Biochemist: What surface does this nanobody cover on its target, a bacterial YCII-related domain-containing protein?

The target is: MTTLFAIHALDRDGALPVRLAHYDAHKAFLSDTSAHGVRIVMSGPLMSDDGEAMIGSLFLVEAPDRSHVEAFNRADPFHAAGIWRAVTITRFLRRQG

The starting nanobody is: QVQLVESGGGLVQAGGSLRLSCAASGSISSIHGIGWYRQAPGKQRELVAAITRKGRLIYGDFVKGRFTISRGNAKNTVYLQMNSLSVEDTAVYYCAALVNGEDGDFDMYWGQGTQVTVSS

Predicted complex (target, then binder):
Amino acid sequence: MTTLFAIHALDRDGALPVRLAHYDAHKAFLSDTSAHGVRIVMSGPLMSDDGEAMIGSLFLVEAPDRSHVEAFNRADPFHAAGIWRAVTITRFLRRQG
Amino acid sequence: QVQLVESGGGLVQAGGSLRLSCAASGSISSIHGIGWYRQAPGKQRELVAAITRKGRLIYGDFVKGRFTISRGNAKNTVYLQMNSLSVEDTAVYYCAALVNGEDGDFDMYWGQGTQVTVSS
Repeated sequence: MTTLFAIHALDRDGALPVRLAHYDAHKAFLSDTSAHGVRIVMSGPLMSDDGEAMIGSLFLVEAPDRSHVEAFNRADPFHAAGIWRAVTITRFLRRQG
Repeated sequence: QVQLVESGGGLVQAGGSLRLSCAASGSISSIHGIGWYRQAPGKQRELVAAITRKGRLIYGDFVKGRFTISRGNAKNTVYLQMNSLSVEDTAVYYCAALVNGEDGDFDMYWGQGTQVTVSS
């Protein structure tokens, strides 16, 4: 059985230079998530209102349970790089989309 | 597609200055941001400086005001003015462009790199 989870991750102040330095590694990690038992339904950077700066990450994922999502999030190169100041993982019921 | 050609690297004594140039060609209107990364042997590649399409400036913490990124008059060239260089700044410096992707993702394009060597 699989369940949907939303991952909402906000960057710490000053993270943008570090995020950019690890961006390729992050994309490579996301290109194959099967090892974590996770399927990405959608993902992308959260943006400032002027569209110029990435300020976080948002994921909608399918996984068997929360612990798989937590392990997936911990394995992300952005986690090791200390980019996110706050990560919230919340079960999501898809009504539409 | 975007193509990037660096120039301006070389050997300089500690305390000295260098100016790096990056010429962009191809689909330059798609560039969201362009800048400089560096990689020293045995170290991870790190952001030095970047400038966005609208002119927002981003510097790595290690720069500490010593380097300045700027855009040329034609806007297809970016420069990195590097002052007060130390041995720790020795690295290959890469121009890189972050190009807007279709689904909220970005693509990175890289230049060939130019060597900067700071002698004590």

Structural biologist: It covers a helical stretch including L16, P17, L20, Y23, D24 and K27, a strand carrying M47, and an acidic loop running through D50, E52 and M54. The structures and binding effects here are all computed, with nothing measured. Numbering is sequential along each chain and follows no antibody scheme.

Biochemist: Take the starting nanobody as the baseline. Its G104, in CDR3, has no steady target contact. Is G104H expected to enhance or reduce affinity?

Structural biologist: It is expected to do neither. Histidine finds no lasting partner either.

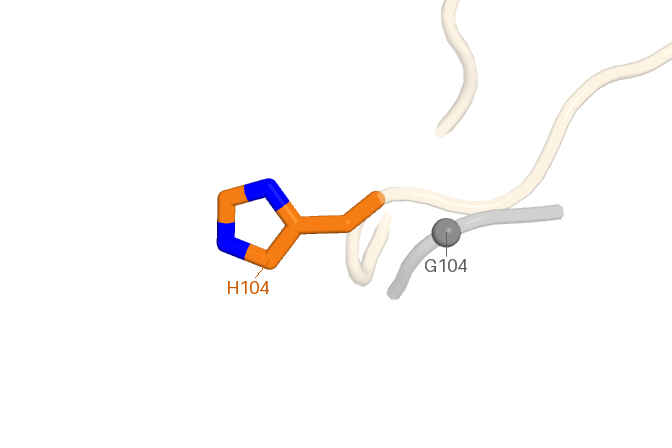
G104H has no target residue near enough to draw; close-ups show the old side chain gray, the new one orange and target residues blue. Only one of the repeated predictions is pictured each time, with dashes for its possible hydrogen bonds; some don't hold up in repeat predictions, and the text doesn't count them.

Biochemist: Binder Y59, in CDR2, grazes target P17. Predict the direction in which Y59D shifts affinity.

Structural biologist: Neither direction; affinity is likely unchanged. Aspartate makes no steady contact. Binder M108 gains packing on target Y23, while binder K54 loses its backbone hydrogen bond to target E52.

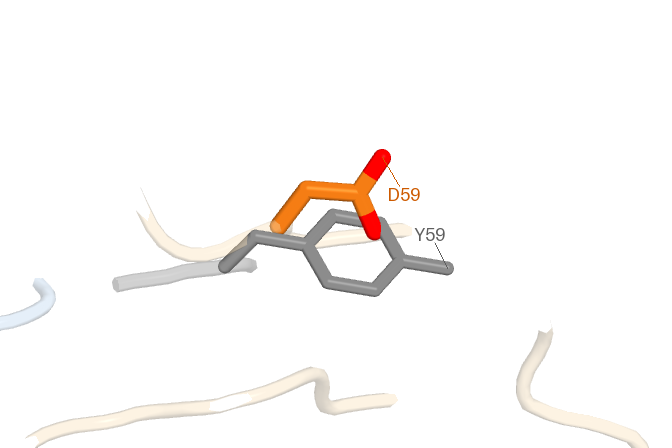
Y59D, with no target residue close enough to show.

Biochemist: Binder H32, in CDR1, rests against target E52 and hydrogen-bonds to its backbone. Would H32Y be an upgrade for binding?

Structural biologist: No, more of a wash in the prediction. Tyrosine instead meets target M47 and bonds to the backbone of target G51, perhaps an even trade.

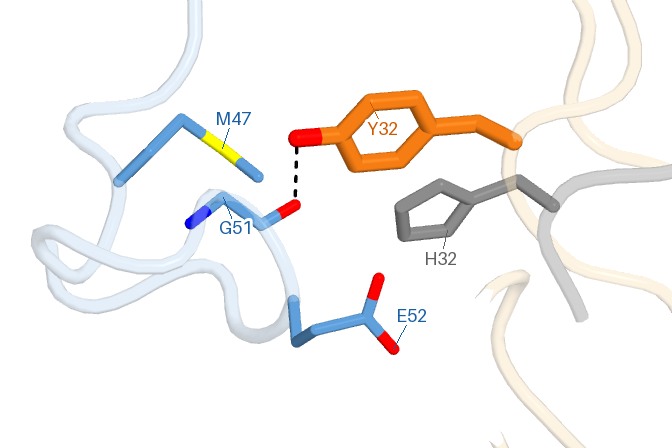
H32Y beside target M47, G51 and E52.

Biochemist: Binder M108, in CDR3, lies against target D24. Is M108T expected to strengthen or weaken binding?

Structural biologist: It is expected to strengthen it, and this design becomes the baseline. Threonine hydrogen-bonds to D24, and a hydroxyl probably suits that carboxylate better than a greasy methionine does.

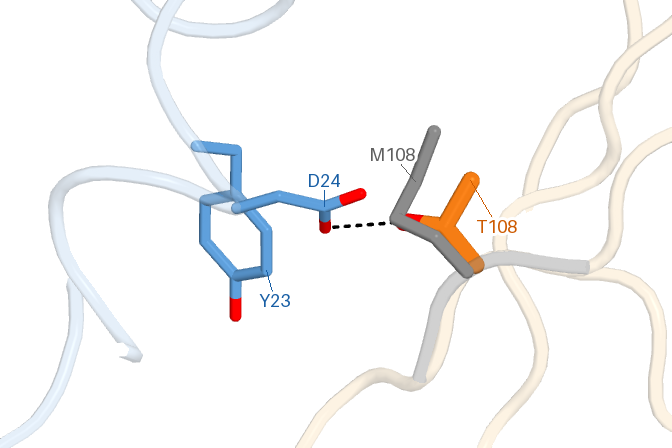
M108T with target Y23 and D24.

Biochemist: Binder F106, in CDR3, nestles against target Y23, M47 and M54, and its backbone bonds to target K27. Which way does F106S shift affinity?

Structural biologist: Downward; predicted affinity drops sharply. The nanobody can no longer be placed reliably, so I cannot describe new contacts. Small, polar serine presumably leaves a hydrophobic patch unfilled.

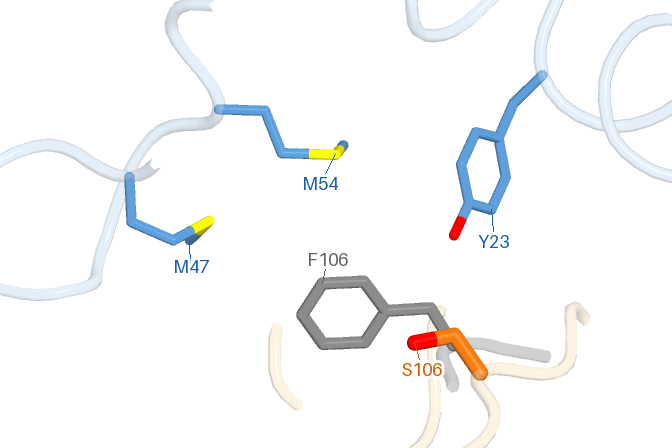
F106S with target Y23, M47 and M54.

Biochemist: Binder T52, in CDR2, hydrogen-bonds to target E52. Suppose someone swaps in T52S. Is that an upgrade?

Structural biologist: No, a predicted downgrade. Serine keeps the bond, but binder L47 loses its packing on target L20. Threonine's methyl group may help hold the surrounding interface in position.

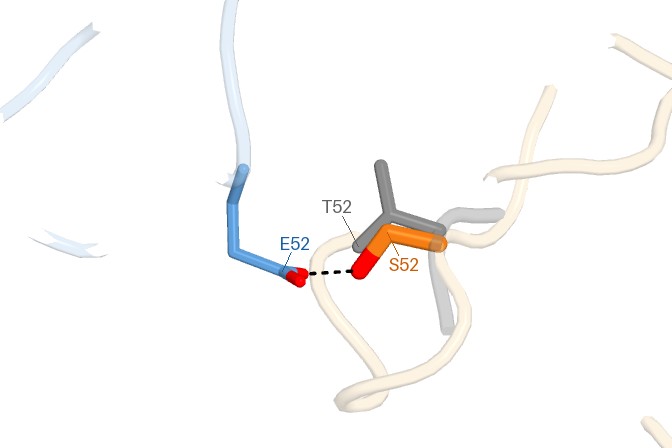
T52S beside target E52.

Biochemist: Binder R56, in CDR2, forms a salt bridge with target D50 and touches target A53. Is R56Y expected to raise or lower affinity?

Structural biologist: Neither is expected. Tyrosine lies against target E52 and A53, and that packing may offset the lost charge pair.

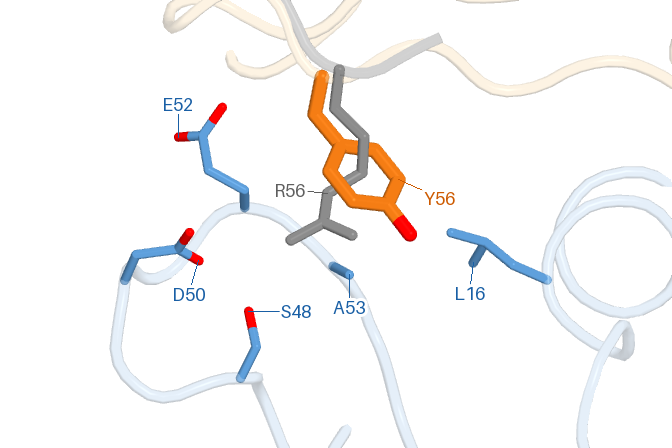
R56Y near target D50, E52 and A53.

Biochemist: With T108 in the baseline, binder H32 still contacts target E52 and bonds to its backbone. Predict the direction for H32Y here.

Structural biologist: Downward; affinity likely drops. Tyrosine keeps that bond and touches target M47 and E52, but binder L98 loses contact with target Y23. The larger ring may disturb nearby packing, so a change that is neutral in one design can be costly in another.

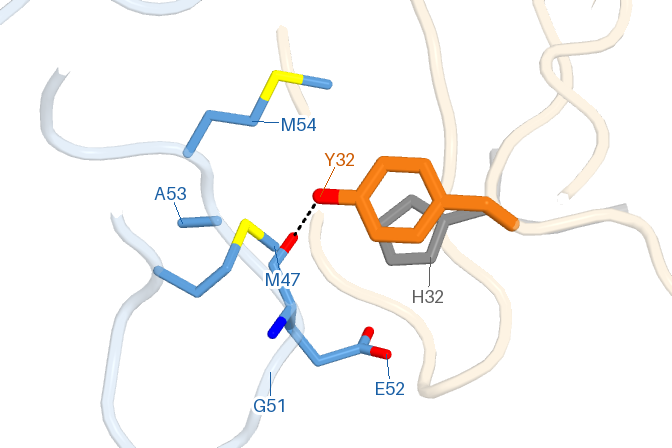
H32Y among target M47, G51, E52, A53 and M54.

Biochemist: Binder L98, in CDR3, sits against target Y23. Would L98F be an upgrade?

Structural biologist: No, a large predicted downgrade. Phenylalanine contacts target L20 instead, and binder W110 loses its hydrogen bond to target D24. Though still hydrophobic, the side chain is probably too bulky for this space.

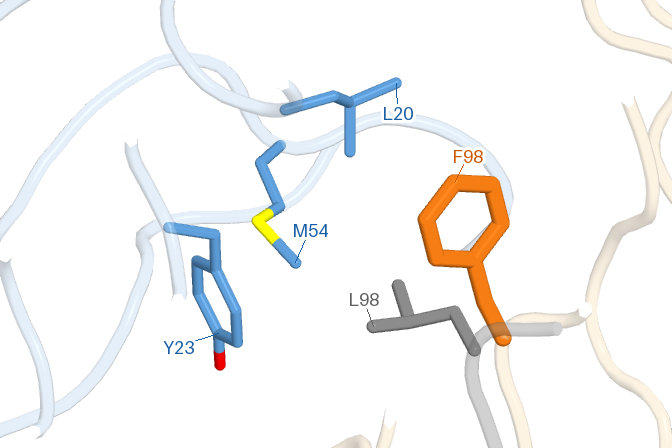
L98F with target L20, Y23 and M54.

Biochemist: Binder D105, in CDR3, has a hydrogen bond to target Y23 and a salt bridge with target K27. Is D105Y expected to enhance or reduce affinity?

Structural biologist: It is expected to do neither. Tyrosine leans on target K27 and L30 and bonds to target S43, while the backbone of binder F106 picks up a bond to target Y23. These contacts plausibly compensate for the aspartate's.

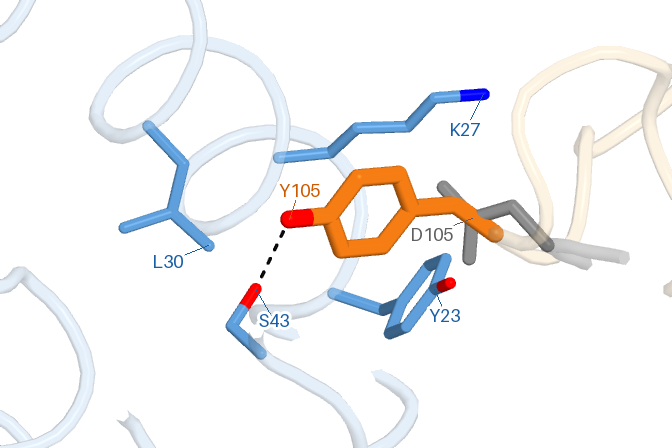
D105Y among target Y23, K27, L30 and S43.

Biochemist: Binder G33, in CDR1, makes no consistent contact with the target. In which direction does G33N shift affinity?

Structural biologist: Upward; predicted affinity rises greatly, and N33 joins T108 in the baseline. Asparagine only brushes target L20. Binder H32 moves its hydrogen bond from the backbone of target E52 to that of G51, and binder Y37 loses its bond to the backbone of target L20. Replacing a flexible glycine may settle CDR1, but the contacts alone do not explain so large a gain.

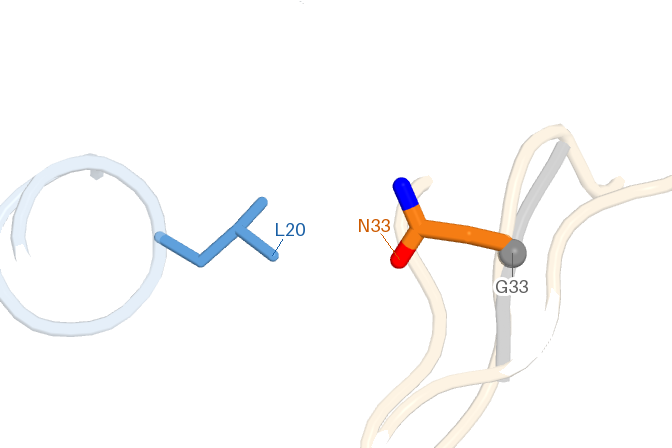
G33N beside target L20.

Biochemist: Binder G55, in CDR2, just reaches target E52. Suppose someone swaps in G55M. Is that an upgrade?

Structural biologist: No, the prediction is a wash. Methionine also only skims E52, so its extra length seems to go unused.

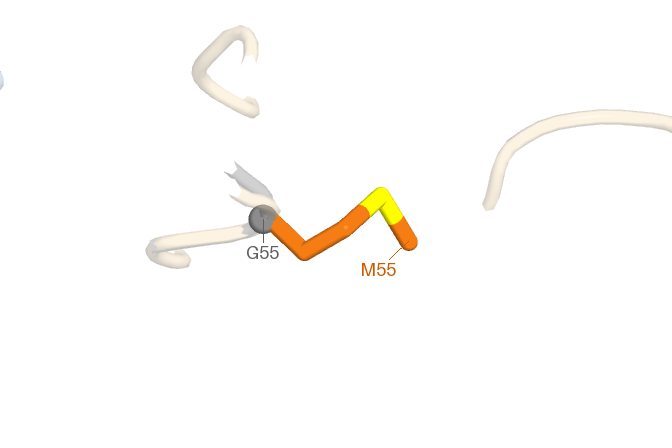
G55M, with no target residue within drawing range.

Biochemist: Back to binder F106 and its contacts with target Y23, M47, M54 and K27. Is F106I expected to strengthen or weaken binding?

Structural biologist: It is expected to weaken it. Isoleucine keeps Y23 and the backbone bond to K27 but misses both methionines. Binder H32 also loses packing on target E52, and binder R56 its salt bridge with target D50. A shorter, branched side chain apparently cannot span the patch.

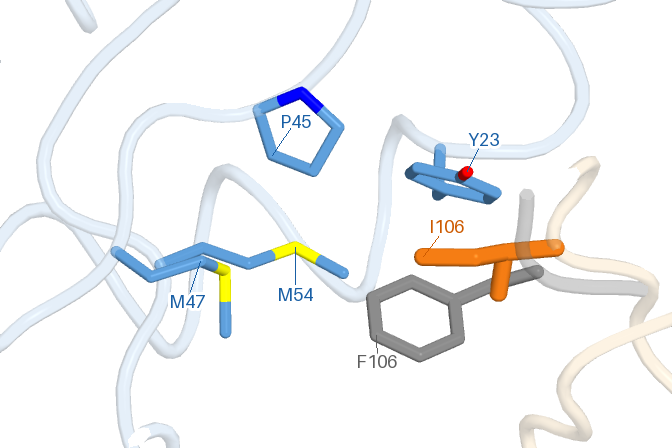
F106I with target Y23, P45, M47 and M54.

Biochemist: Binder T52 still hydrogen-bonds to target E52. Predict how T52E shifts affinity.

Structural biologist: Downward; affinity likely falls steeply. The nanobody shifts position, and the new glutamate only grazes target G14 and P17. Binder Y37 and A50 gain contacts with P17, but binder H32 and K54 lose their bonds to the backbones of target G51 and D50, and binder L47 leaves target L20. A longer, negative side chain is probably repelled by the acidic loop.

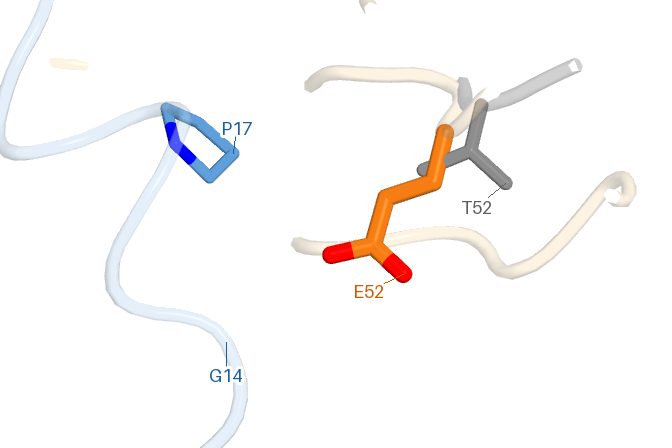
T52E near target G14 and P17, with the old binder laid onto the new pose.

Biochemist: Binder H32 now bonds to the backbone of target G51 and rests on target E52. Would H32K be an upgrade?

Structural biologist: No, it is modelled as a downgrade. Lysine loses both interactions and scarcely reaches G51. The fit of the histidine ring seems to matter more than a positive charge near this acidic loop.

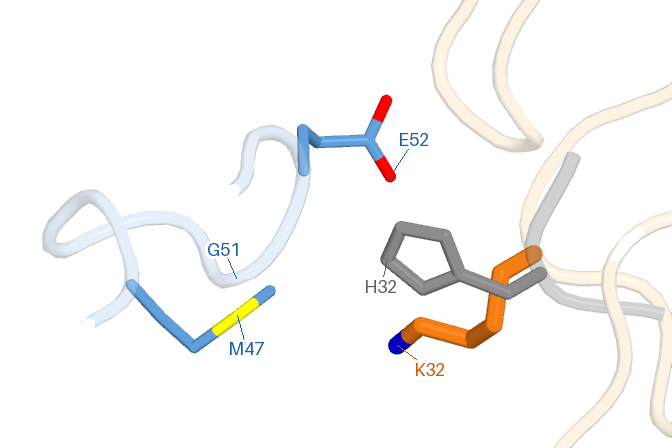
H32K beside target M47, G51 and E52.

Biochemist: With N33 present, binder R56 still pairs with target D50 and touches target A53. Is R56Y expected to enhance or reduce affinity in this setting?

Structural biologist: Again, neither is expected. Tyrosine makes the same trade, giving up the salt bridge and lying against target E52 and A53.

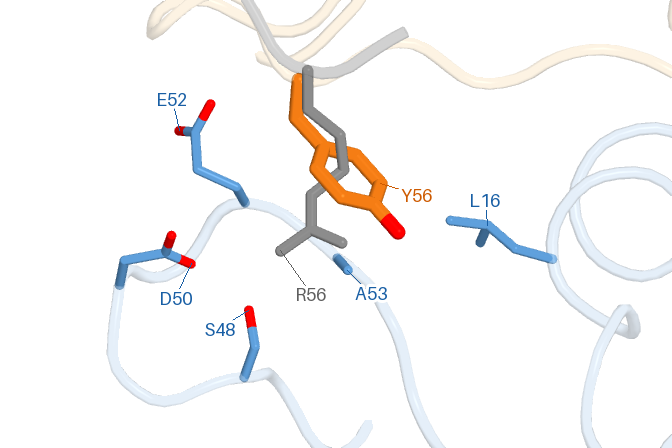
R56Y among target L16, S48, D50, E52 and A53.

Biochemist: Starting from those same arginine contacts, which way does R56K move affinity?

Structural biologist: Neither way; affinity is likely unchanged. Lysine makes no salt bridge and only glancing contact with target E52 and A53. That suggests the bridge contributes little, and tyrosine may have little to make up for.

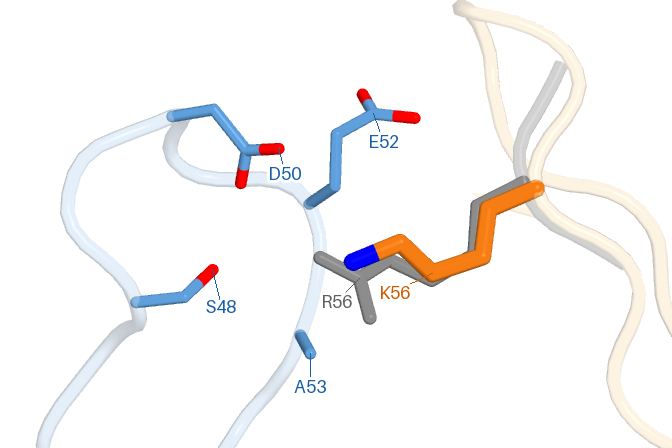
R56K near target S48, D50, E52 and A53.

Biochemist: Binder F106 spans target Y23, M47 and M54, with its backbone bonded to target K27. Suppose someone swaps in F106Y. Is that an upgrade?

Structural biologist: No, a predicted wash. Tyrosine loses M47 but retains Y23, M54 and the bond to K27. Set beside serine and isoleucine, this points to the aromatic ring as the important feature.

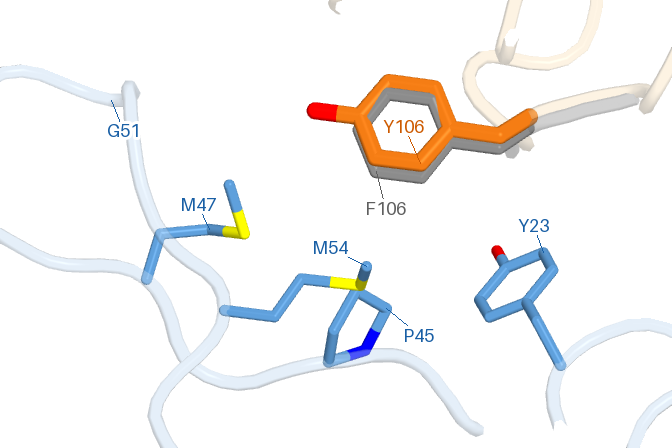
F106Y with target Y23, P45, M47, G51 and M54.

Biochemist: Binder T108 hydrogen-bonds to target D24. Is T108R expected to raise or lower affinity?

Structural biologist: It is expected to do neither, so threonine stays. Arginine lies against D24, forms a salt bridge with it and bonds to the backbone of target L20, while binder L47 loses contact with L20. That loss, or the cost of ordering a long side chain, may cancel the gains.

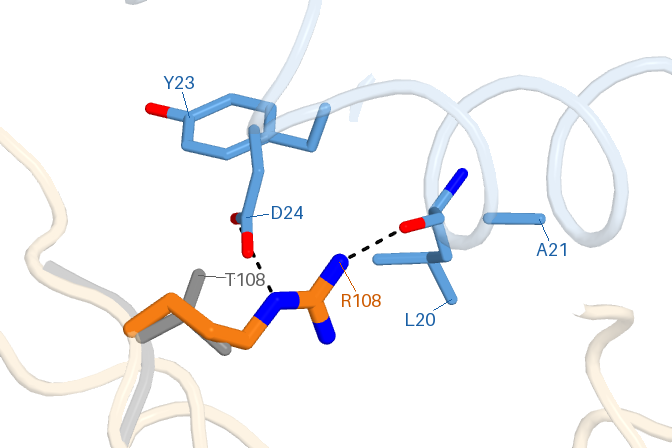
T108R among target L20, A21, Y23 and D24.

Biochemist: Which design comes out best overall?

Structural biologist: The one carrying G33N and M108T. It is predicted to bind far better than the start, and its interface is modelled with confidence.

Its sequence is: QVQLVESGGGLVQAGGSLRLSCAASGSISSIHNIGWYRQAPGKQRELVAAITRKGRLIYGDFVKGRFTISRGNAKNTVYLQMNSLSVEDTAVYYCAALVNGEDGDFDTYWGQGTQVTVSS

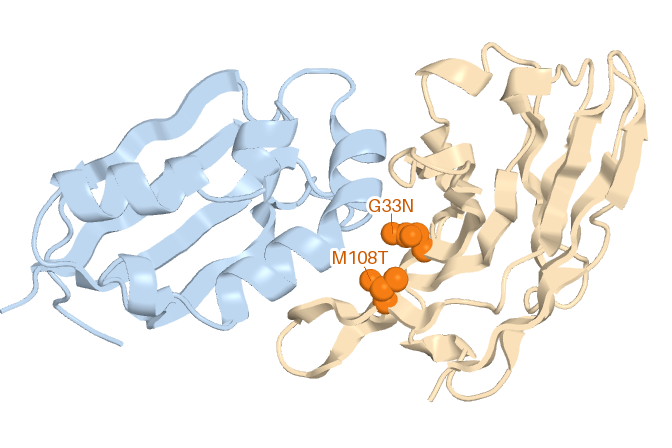
The final complex, with the target pale blue, the binder pale orange and the side chains changed by G33N and M108T as orange spheres.

Biochemist: So what does this target want from a binder?

Structural biologist: The predictions favor an aromatic ring at binder position 106, phenylalanine or tyrosine, over the patch formed by target Y23, M47 and M54. Binder Y37, L47, I58 and L98 cover the nonpolar helical surface around target P17 and L20, with leucine strongly preferred to phenylalanine at 98.

For polar contacts, they favor threonine at binder 108, which joins W110 in bonding to target D24. Along the acidic loop, which binder K54 also grips, they prefer threonine at binder 52 and histidine at 32. Asparagine at binder 33 is strongly favored over glycine, though the reason is uncertain.

They argue against serine or isoleucine at binder 106, serine and especially glutamate at 52, and lysine or tyrosine at 32, although tyrosine's cost depends on the design. Binder positions 55, 56, 59, 104 and 105 tolerate the changes tried. Salt bridges alone are a poor guide here: designs that lose one at binder 56 or 105, or gain one at 108, have about the same predicted affinity as their baselines.